# Side-chain swaps in a nanobody against glutaredoxin

The target is glutaredoxin from Campanilevirus: MITIMSKEGCPYCERAIKISEIRGVNHLVLKLGSDFSREEMIAKAPKGHETFPLILDHKDQPIGGFKEYSEWLVNGGK

The starting nanobody, numbered sequentially rather than by an antibody scheme: QVQLVETGGGLVQPGGSLRLSCTASGFTVSSKLMTWYRQAPGKQRELVAVIKGRTGKKNYTDSVRGRFTISRDNTKNMVYLQMNSLKPEDTAVYYCNVNFSSSWGQGTQVTVSS

Predicted structure:
């Protein structure tokens, strides 16, 4: 189960969710404010990543944003 | 101080059931993202189940969906994992966690063996 840390009004968050649905990837969608704070997202993120989405693997390790997630999926989840 | 204590583990036969409990102190579970993880010997810790604080929405890793149920009791400040139809591959130390924190309890051992 991968985790998509998202916010309202985030087109790349929507794309990350959509590609997860299309590829049949089990995913958890979290919303800024409801499920986590900005500080909690930054603490999980790679250095310098402060934008949305932040995507975590099944071990809560950062994959990155939408581009990194798309590449991760193409590489078979590695 | 945030503290999490896992209990309810044990030795069961395949097809058996266990109910794990997570007692939380230093915060209120009803407003937090609460998770169960497991770690098998020689493997990295993996996410098993999650319950969102405000909405109560739940999700599970694919290998446990339909067999495990996460729940909570906000009055007792506890989170549960009901584990049914247990398999040898469910053997692990189980941990609960809050908001992806780096604070871990001792965990509780679940062993599924004939």
């Amino acid at each position: 189960m991968i985790t998509i840390m998202s916010k309202e009004g985030c087109p790349y968050c929507e794309r990350a969710i959509k590609i997860s649905e299309i590829r049949g990837v089990n995913h958890l969608v979290l919303k800024l404010g409801s499920d986590f704070s900005r500080e909690e997202m930054i603490a999980k993120a790679p250095k310098g990543h402060e934008t949305f989405p932040l995507i975590l693997d099944h071990k809560d390790q950062p994959i990155g944003g939408f581009k990194e997630y798309s590449e991760w999926l193409v590489n078979g989840g590695k | 101080q945030v503290q999490l204590v896992e209990t309810g583990g044990g030795l069961v036969q395949p097809g058996g059931s266990l109910r794990l409990s997570c007692t939380a102190s230093g915060f209120t579970v009803s407003s937090k993202l609460m998770t169960w993880y497991r770690q098998a010997p020689g493997k990295q810790r993996e996410l098993v189940a999650v319950i969102k604080g405000r909405t109560g929405k739940k999700n599970y890793t694919d290998s446990v969906r339909g067999r495990f149920t996460i729940s909570r009791d906000n009055t007792k400040n506890m989170v549960y994992l009901q584990m049914n139809s247990l398999k040898p591959e469910d053997t692990a130390v189980y941990y609960c966690n809050v908001n992806f924190s780096s604070s871990w309890g001792q965990g509780t051992q679940v062993t599924v063996s004939s």

All structures and binding outcomes here are computed predictions, not laboratory measurements.

## The CDRs along the target's L28–L30 strand

Binder N59 touches target M1 and hydrogen-bonds to N26 and the H27 backbone, while binder F100 rests against target T3, L30, K44 and D60. What does N59→V/F100→Y do?

The mutant is expected to be a weaker binder, so the starting design remains the incumbent, the best so far. V59 meets target M1 and L28, Y100 meets target L30, K44 and L56, and binder L47 loses its backbone bond to target H58. Valine's inability to replace asparagine's hydrogen bonds may contribute.

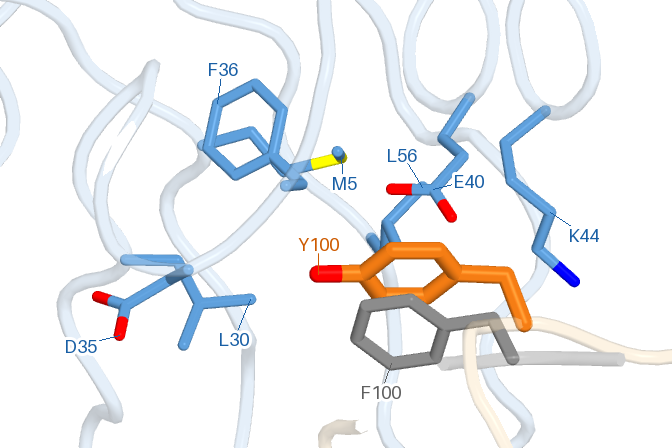
F100→Y near target L30, K44 and L56, with the old side chain gray, the new one orange and target residues blue. The close-ups each come from a single predicted structure, whose polar contacts are dashed; the discussion ignores those that don't recur across predictions.

Binder L33 leans on target L30, and binder K52 bonds to the target's V29 backbone and salt-bridges D35. How does L33→A/K52→P fare?

It is predicted to be strongly deleterious, and no reliable complex emerges. Proline cannot make lysine's bonds and alanine offers less nonpolar surface, so either could be responsible.

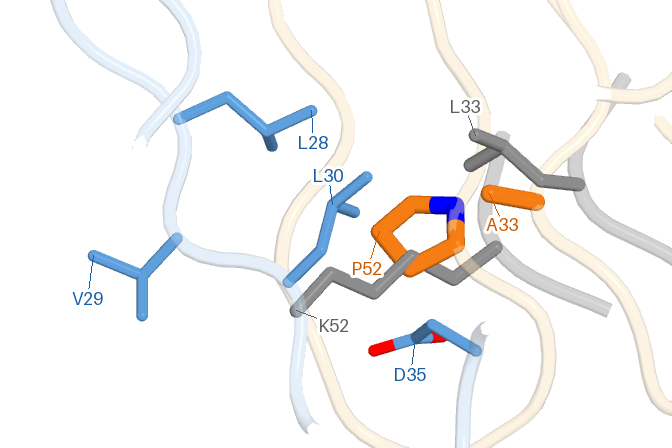
L33→A/K52→P beside target V29, L30 and D35.

What if K52→T/F100→Y replaces that same lysine, along with the ring against target L30 and K44?

A weaker binder is expected. T52 only grazes target L28, L30 and D35, Y100 contacts just target D60, and binder V50 gains target M1. Threonine is uncharged and probably too short to stand in for lysine.

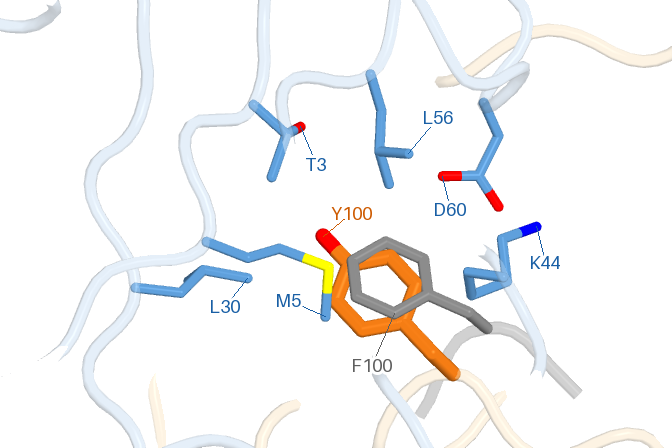
F100→Y among target L30, K44 and D60.

Binder V50 sits against target L28. What follows from V50→L/F100→N, which also changes the ring beside target L30?

The pair is predicted to be highly deleterious, leaving the binding mode uncertain. Leucine may crowd the strand, or polar asparagine may suit the ring's site poorly.

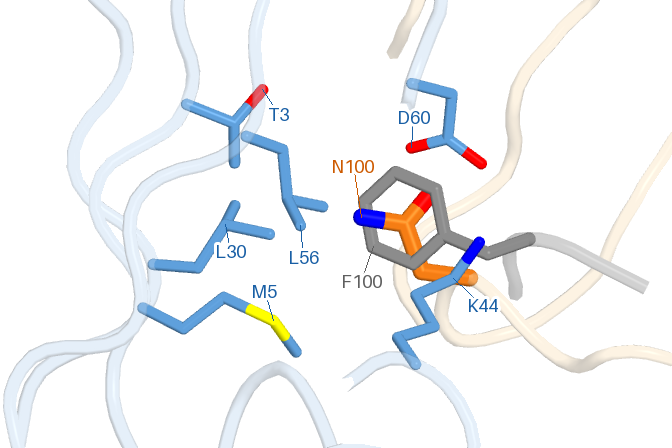
F100→N near target T3, L30 and K44.

Binder N99 hydrogen-bonds to target E40, as N59 does to target N26 and H27. What is the effect of N59→I/N99→D?

This mutant is expected to be a far weaker binder and cannot be placed reliably. Aspartate might repel E40, while isoleucine has no side-chain hydrogen bonds to offer.

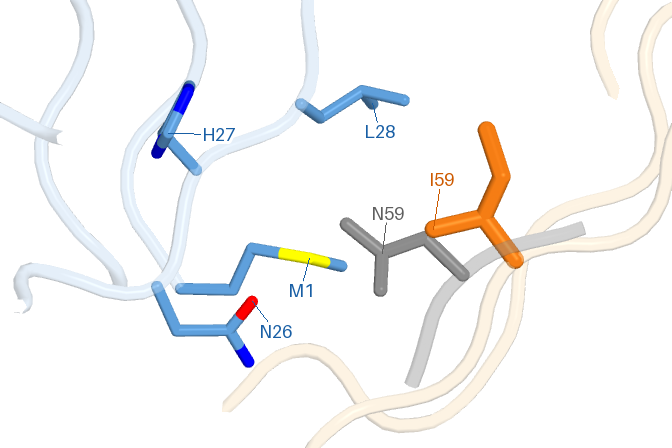
N59→I beside target M1, N26, H27 and L28.

Binder L33 and F100 both touch target L30. How does L33→V/F100→P compare with the incumbent?

The swaps are predicted to be deleterious. V33 keeps L30 and adds target D35, and binder V50 gains target M1, but P100 reaches only target E40 and K44. Losing the ring's cover over L30 is a plausible cost.

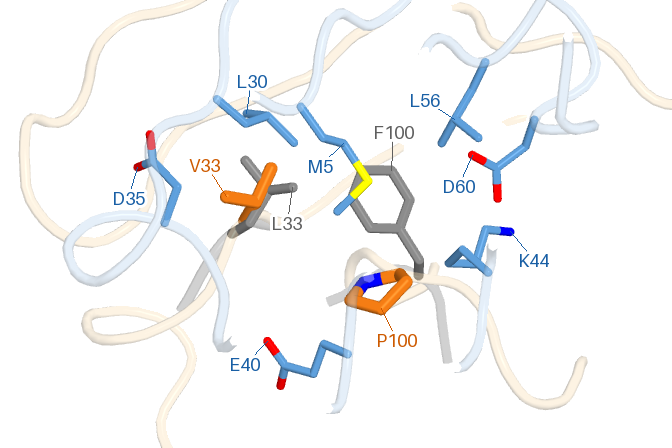
L33→V/F100→P with target L30, D35, E40 and K44.

## CDR1 and binder position 59

Neither S31 nor K32 in the binder's CDR1 has a steady target contact. Does S31→T/K32→R matter?

It is predicted to be beneficial, and the mutant becomes the incumbent. T31 makes no lasting contact, and R32 brushes target E40. Binder L47 settles against target H58 and D60, and binder F100 gains target M5. Arginine's reach toward an acid may help, though neither swap is tested alone.

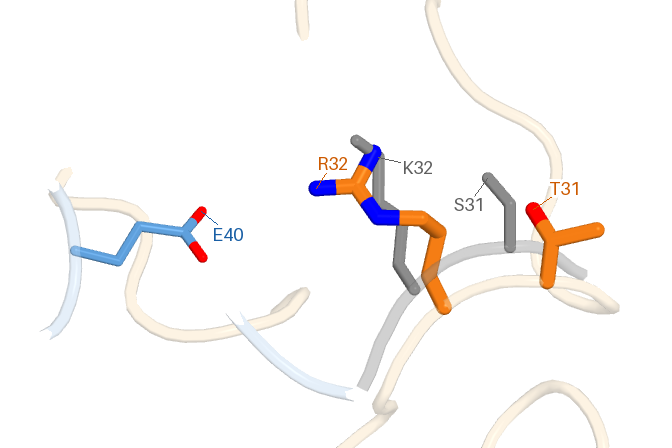
S31→T/K32→R near target E40.

Binder F100 now touches target M5, L30, K44 and L56, and N59 retains its original partners. What about N59→W/F100→Y?

A much weaker binder is expected. W59 keeps the bonds to target N26 and H27 and adds L28, whereas Y100 holds only target L30 and K44. Binder L33 gains target D35, but L47 loses its packing with target H58, and N99 its bond to target E40. These shifts do not readily explain so large a drop.

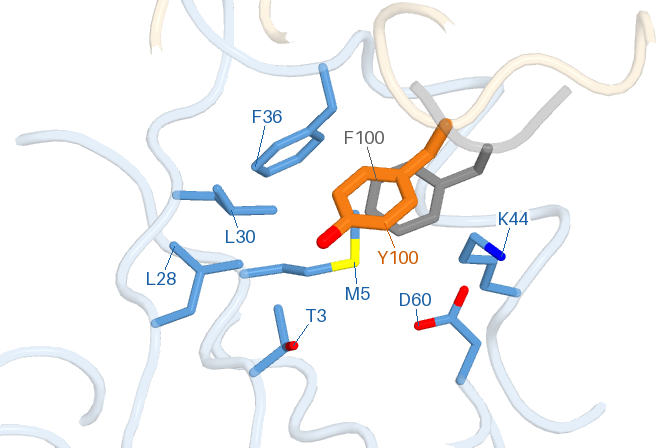
F100→Y among target M5, L30 and K44.

Binder V29 makes no stable target contact. What happens with V29→S/N59→W, again replacing the asparagine bonded to target N26 and H27?

This mutant is expected to be a stronger binder and takes over as incumbent. S29 stays out of contact, while W59 lies against target H27 and L28, bonded to the H27 backbone. Binder R32 now meets target S34 and D35 and salt-bridges E40, although binder N99 loses its E40 bond and L47 its packing with target H58 and D60. Serine may reposition CDR1, but its effect is not isolated.

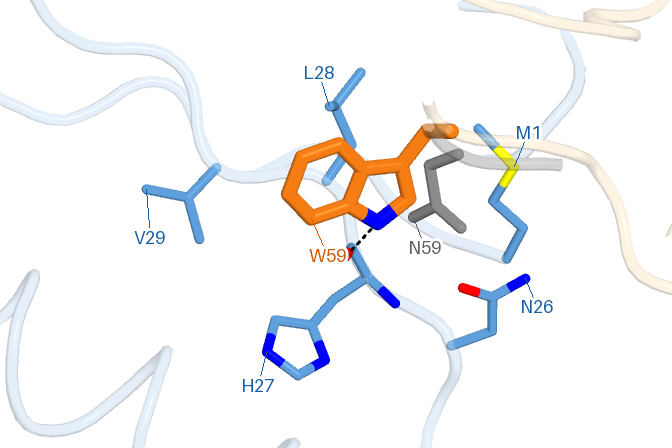
N59→W beside target N26, H27 and L28.

## Around target L28, D35 and E40

Binder V50 covers target L28, and K52 holds target V29 and D35. What does V50→Y/K52→W bring?

The change is predicted to be severely deleterious, with no dependable docking. Two bulky rings probably crowd the strand, and tryptophan cannot form the salt bridge.

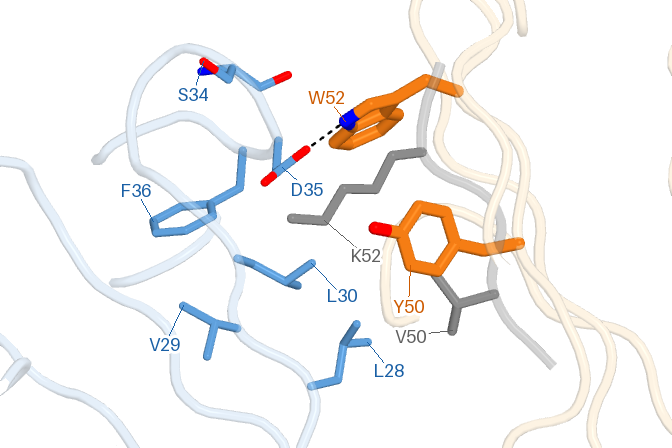
V50→Y/K52→W near target L28, V29 and D35.

Binder W59 lies on target H27 and L28, while N99 now only skims target E40. How does W59→Y/N99→Y turn out?

It is expected to give a far weaker binder. Y59 touches target M1 and L28 without the backbone bond. Y99 bonds to target T3 and D60 and touches L30, and binder L33 gains target D35. However, binder R32 loses target S34, D35 and E40, which may outweigh the new contacts.

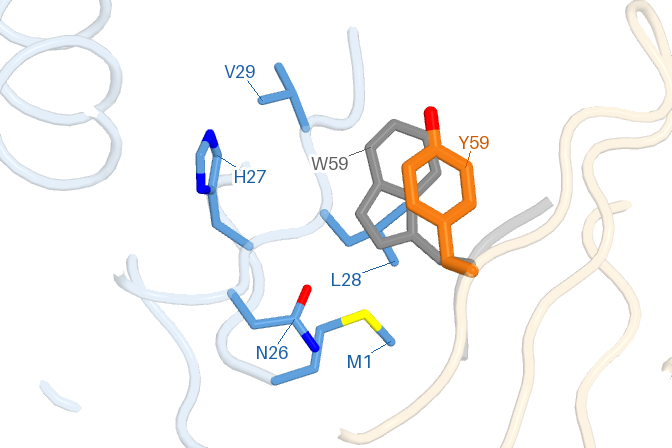
W59→Y with target M1, H27 and L28.

Suppose R32→H/W59→G replaces both the arginine at target S34, D35 and E40 and the tryptophan at target H27 and L28. What results?

The pair is predicted to be deleterious. H32 retains only D35, and G59 scarcely reaches target M1, though binder V50 and K52 gain target M1 and L28, respectively. Shorter, mostly neutral histidine likely cannot sustain the salt bridge, and glycine has no side chain to contribute.

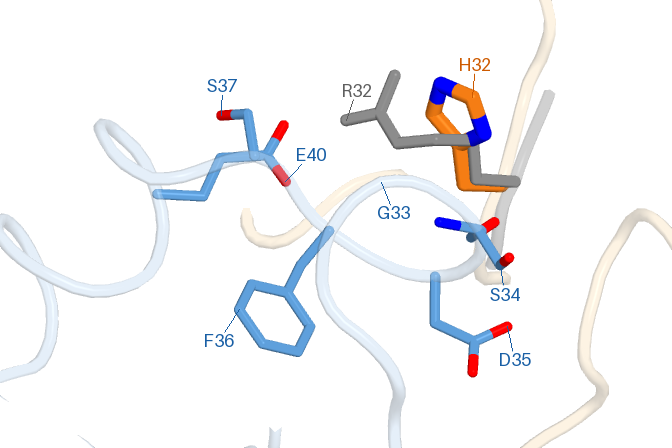
R32→H beside target S34, D35 and E40.

With binder K52 bonded to target V29 and D35, and N99 just reaching target E40, what does K52→Y/N99→D do?

A much weaker binder is expected, and its placement is unreliable. Removing a positive charge and adding a negative one probably suits this acidic patch poorly.

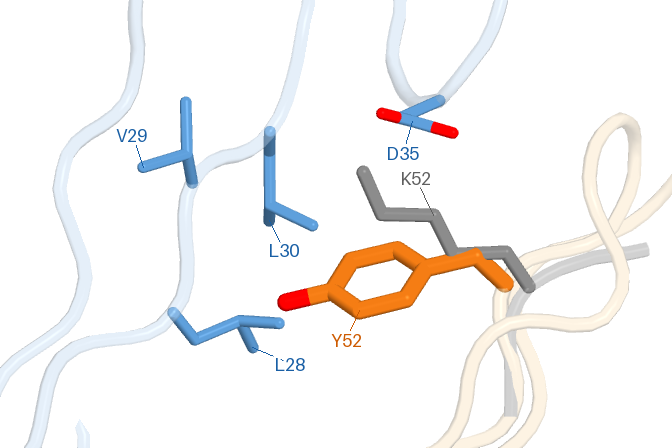
K52→Y, laid onto the earlier design's pose, near target V29 and D35.

## CDR3 between target M5, L30 and K44

Binder F100 contacts target M5, L30, F36 and K44, and W59 still lies on target H27 and L28. What comes of W59→N/F100→Y?

The swaps are predicted to be beneficial, making this the incumbent. N59 regains target M1 and the N26 bond while keeping the H27 bond, and binder L47 again rests on target H58 and D60. Y100 touches target M5, L30 and K44. Since tyrosine also appears in three losing mutants, its value may depend on context, or the restored asparagine may supply the gain.

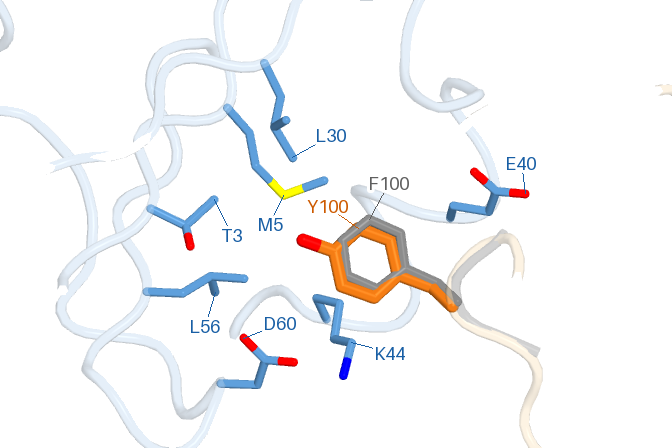
F100→Y with target M5, L30 and K44.

Binder Y100 sits against target M5, L30 and K44, and N99 is in faint contact with target E40. How does N99→V/Y100→W perform?

The mutant is expected to be a far weaker binder. W100 keeps tyrosine's partners and adds target F36, E40 and L56, but V99 has no consistent contact, and binder R32 leaves target S34 and D35. The altered CDR3 may disturb CDR1.

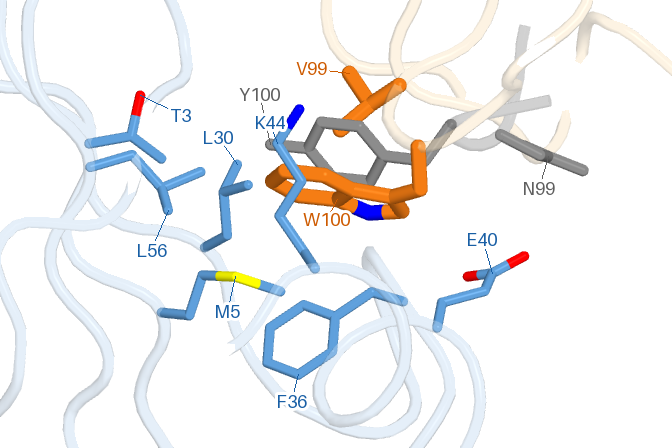
N99→V/Y100→W among target L30, F36, E40 and L56.

What about V50→Y/Y100→R, changing the valine on target L28 and the ring on target M5, L30 and K44?

It is predicted to be strongly deleterious and yields no trustworthy complex. Tyrosine may again crowd position 50, and arginine may be repelled by K44.

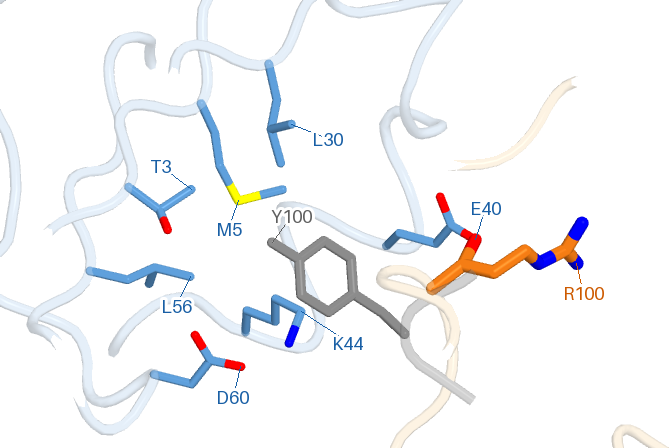
Y100→R near target M5, L30 and K44.

## The whole interface

The best design comes from the W59→N/F100→Y mutant. It carries V29→S/S31→T/K32→R/F100→Y relative to the start and is expected to be a far stronger binder, with a confidently modelled interface.

Its sequence: QVQLVETGGGLVQPGGSLRLSCTASGFTSSTRLMTWYRQAPGKQRELVAVIKGRTGKKNYTDSVRGRFTISRDNTKNMVYLQMNSLKPEDTAVYYCNVNYSSSWGQGTQVTVSS

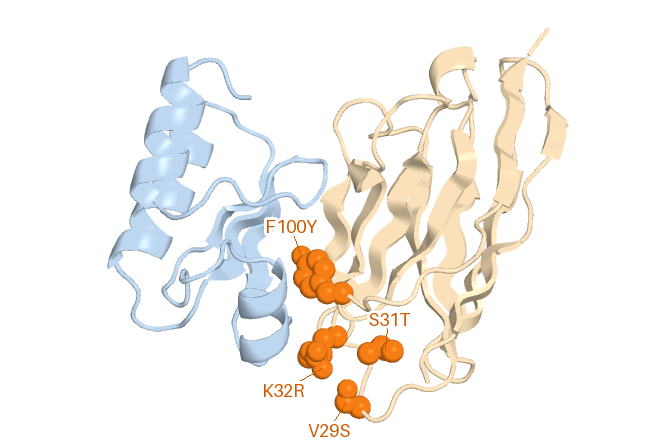
The final complex, with the target pale blue, the binder pale orange and side chains that differ from the start as orange spheres.

The predictions favor long, positive side chains facing the target's acids: binder R32 at E40 and binder K52 at D35. They favor modest aliphatic residues along the strand, with binder L33 on target L30 and V50 on target L28. Binder position 59 does best when it can hydrogen-bond to the target's H27 backbone, and position 100 with phenylalanine or tyrosine against target M5, L30 and K44. The unvaried framework also contributes, with Y37, Q44 and L47 engaging target H58–D60, and Y60, D62 and R65 bonding to target N26.

The predictions disfavor mutants that replace K52, enlarge V50, put aspartate, tyrosine or valine at 99, or put tryptophan or a nonaromatic residue at 100. Because all swaps come in pairs, these preferences for single positions remain inferences.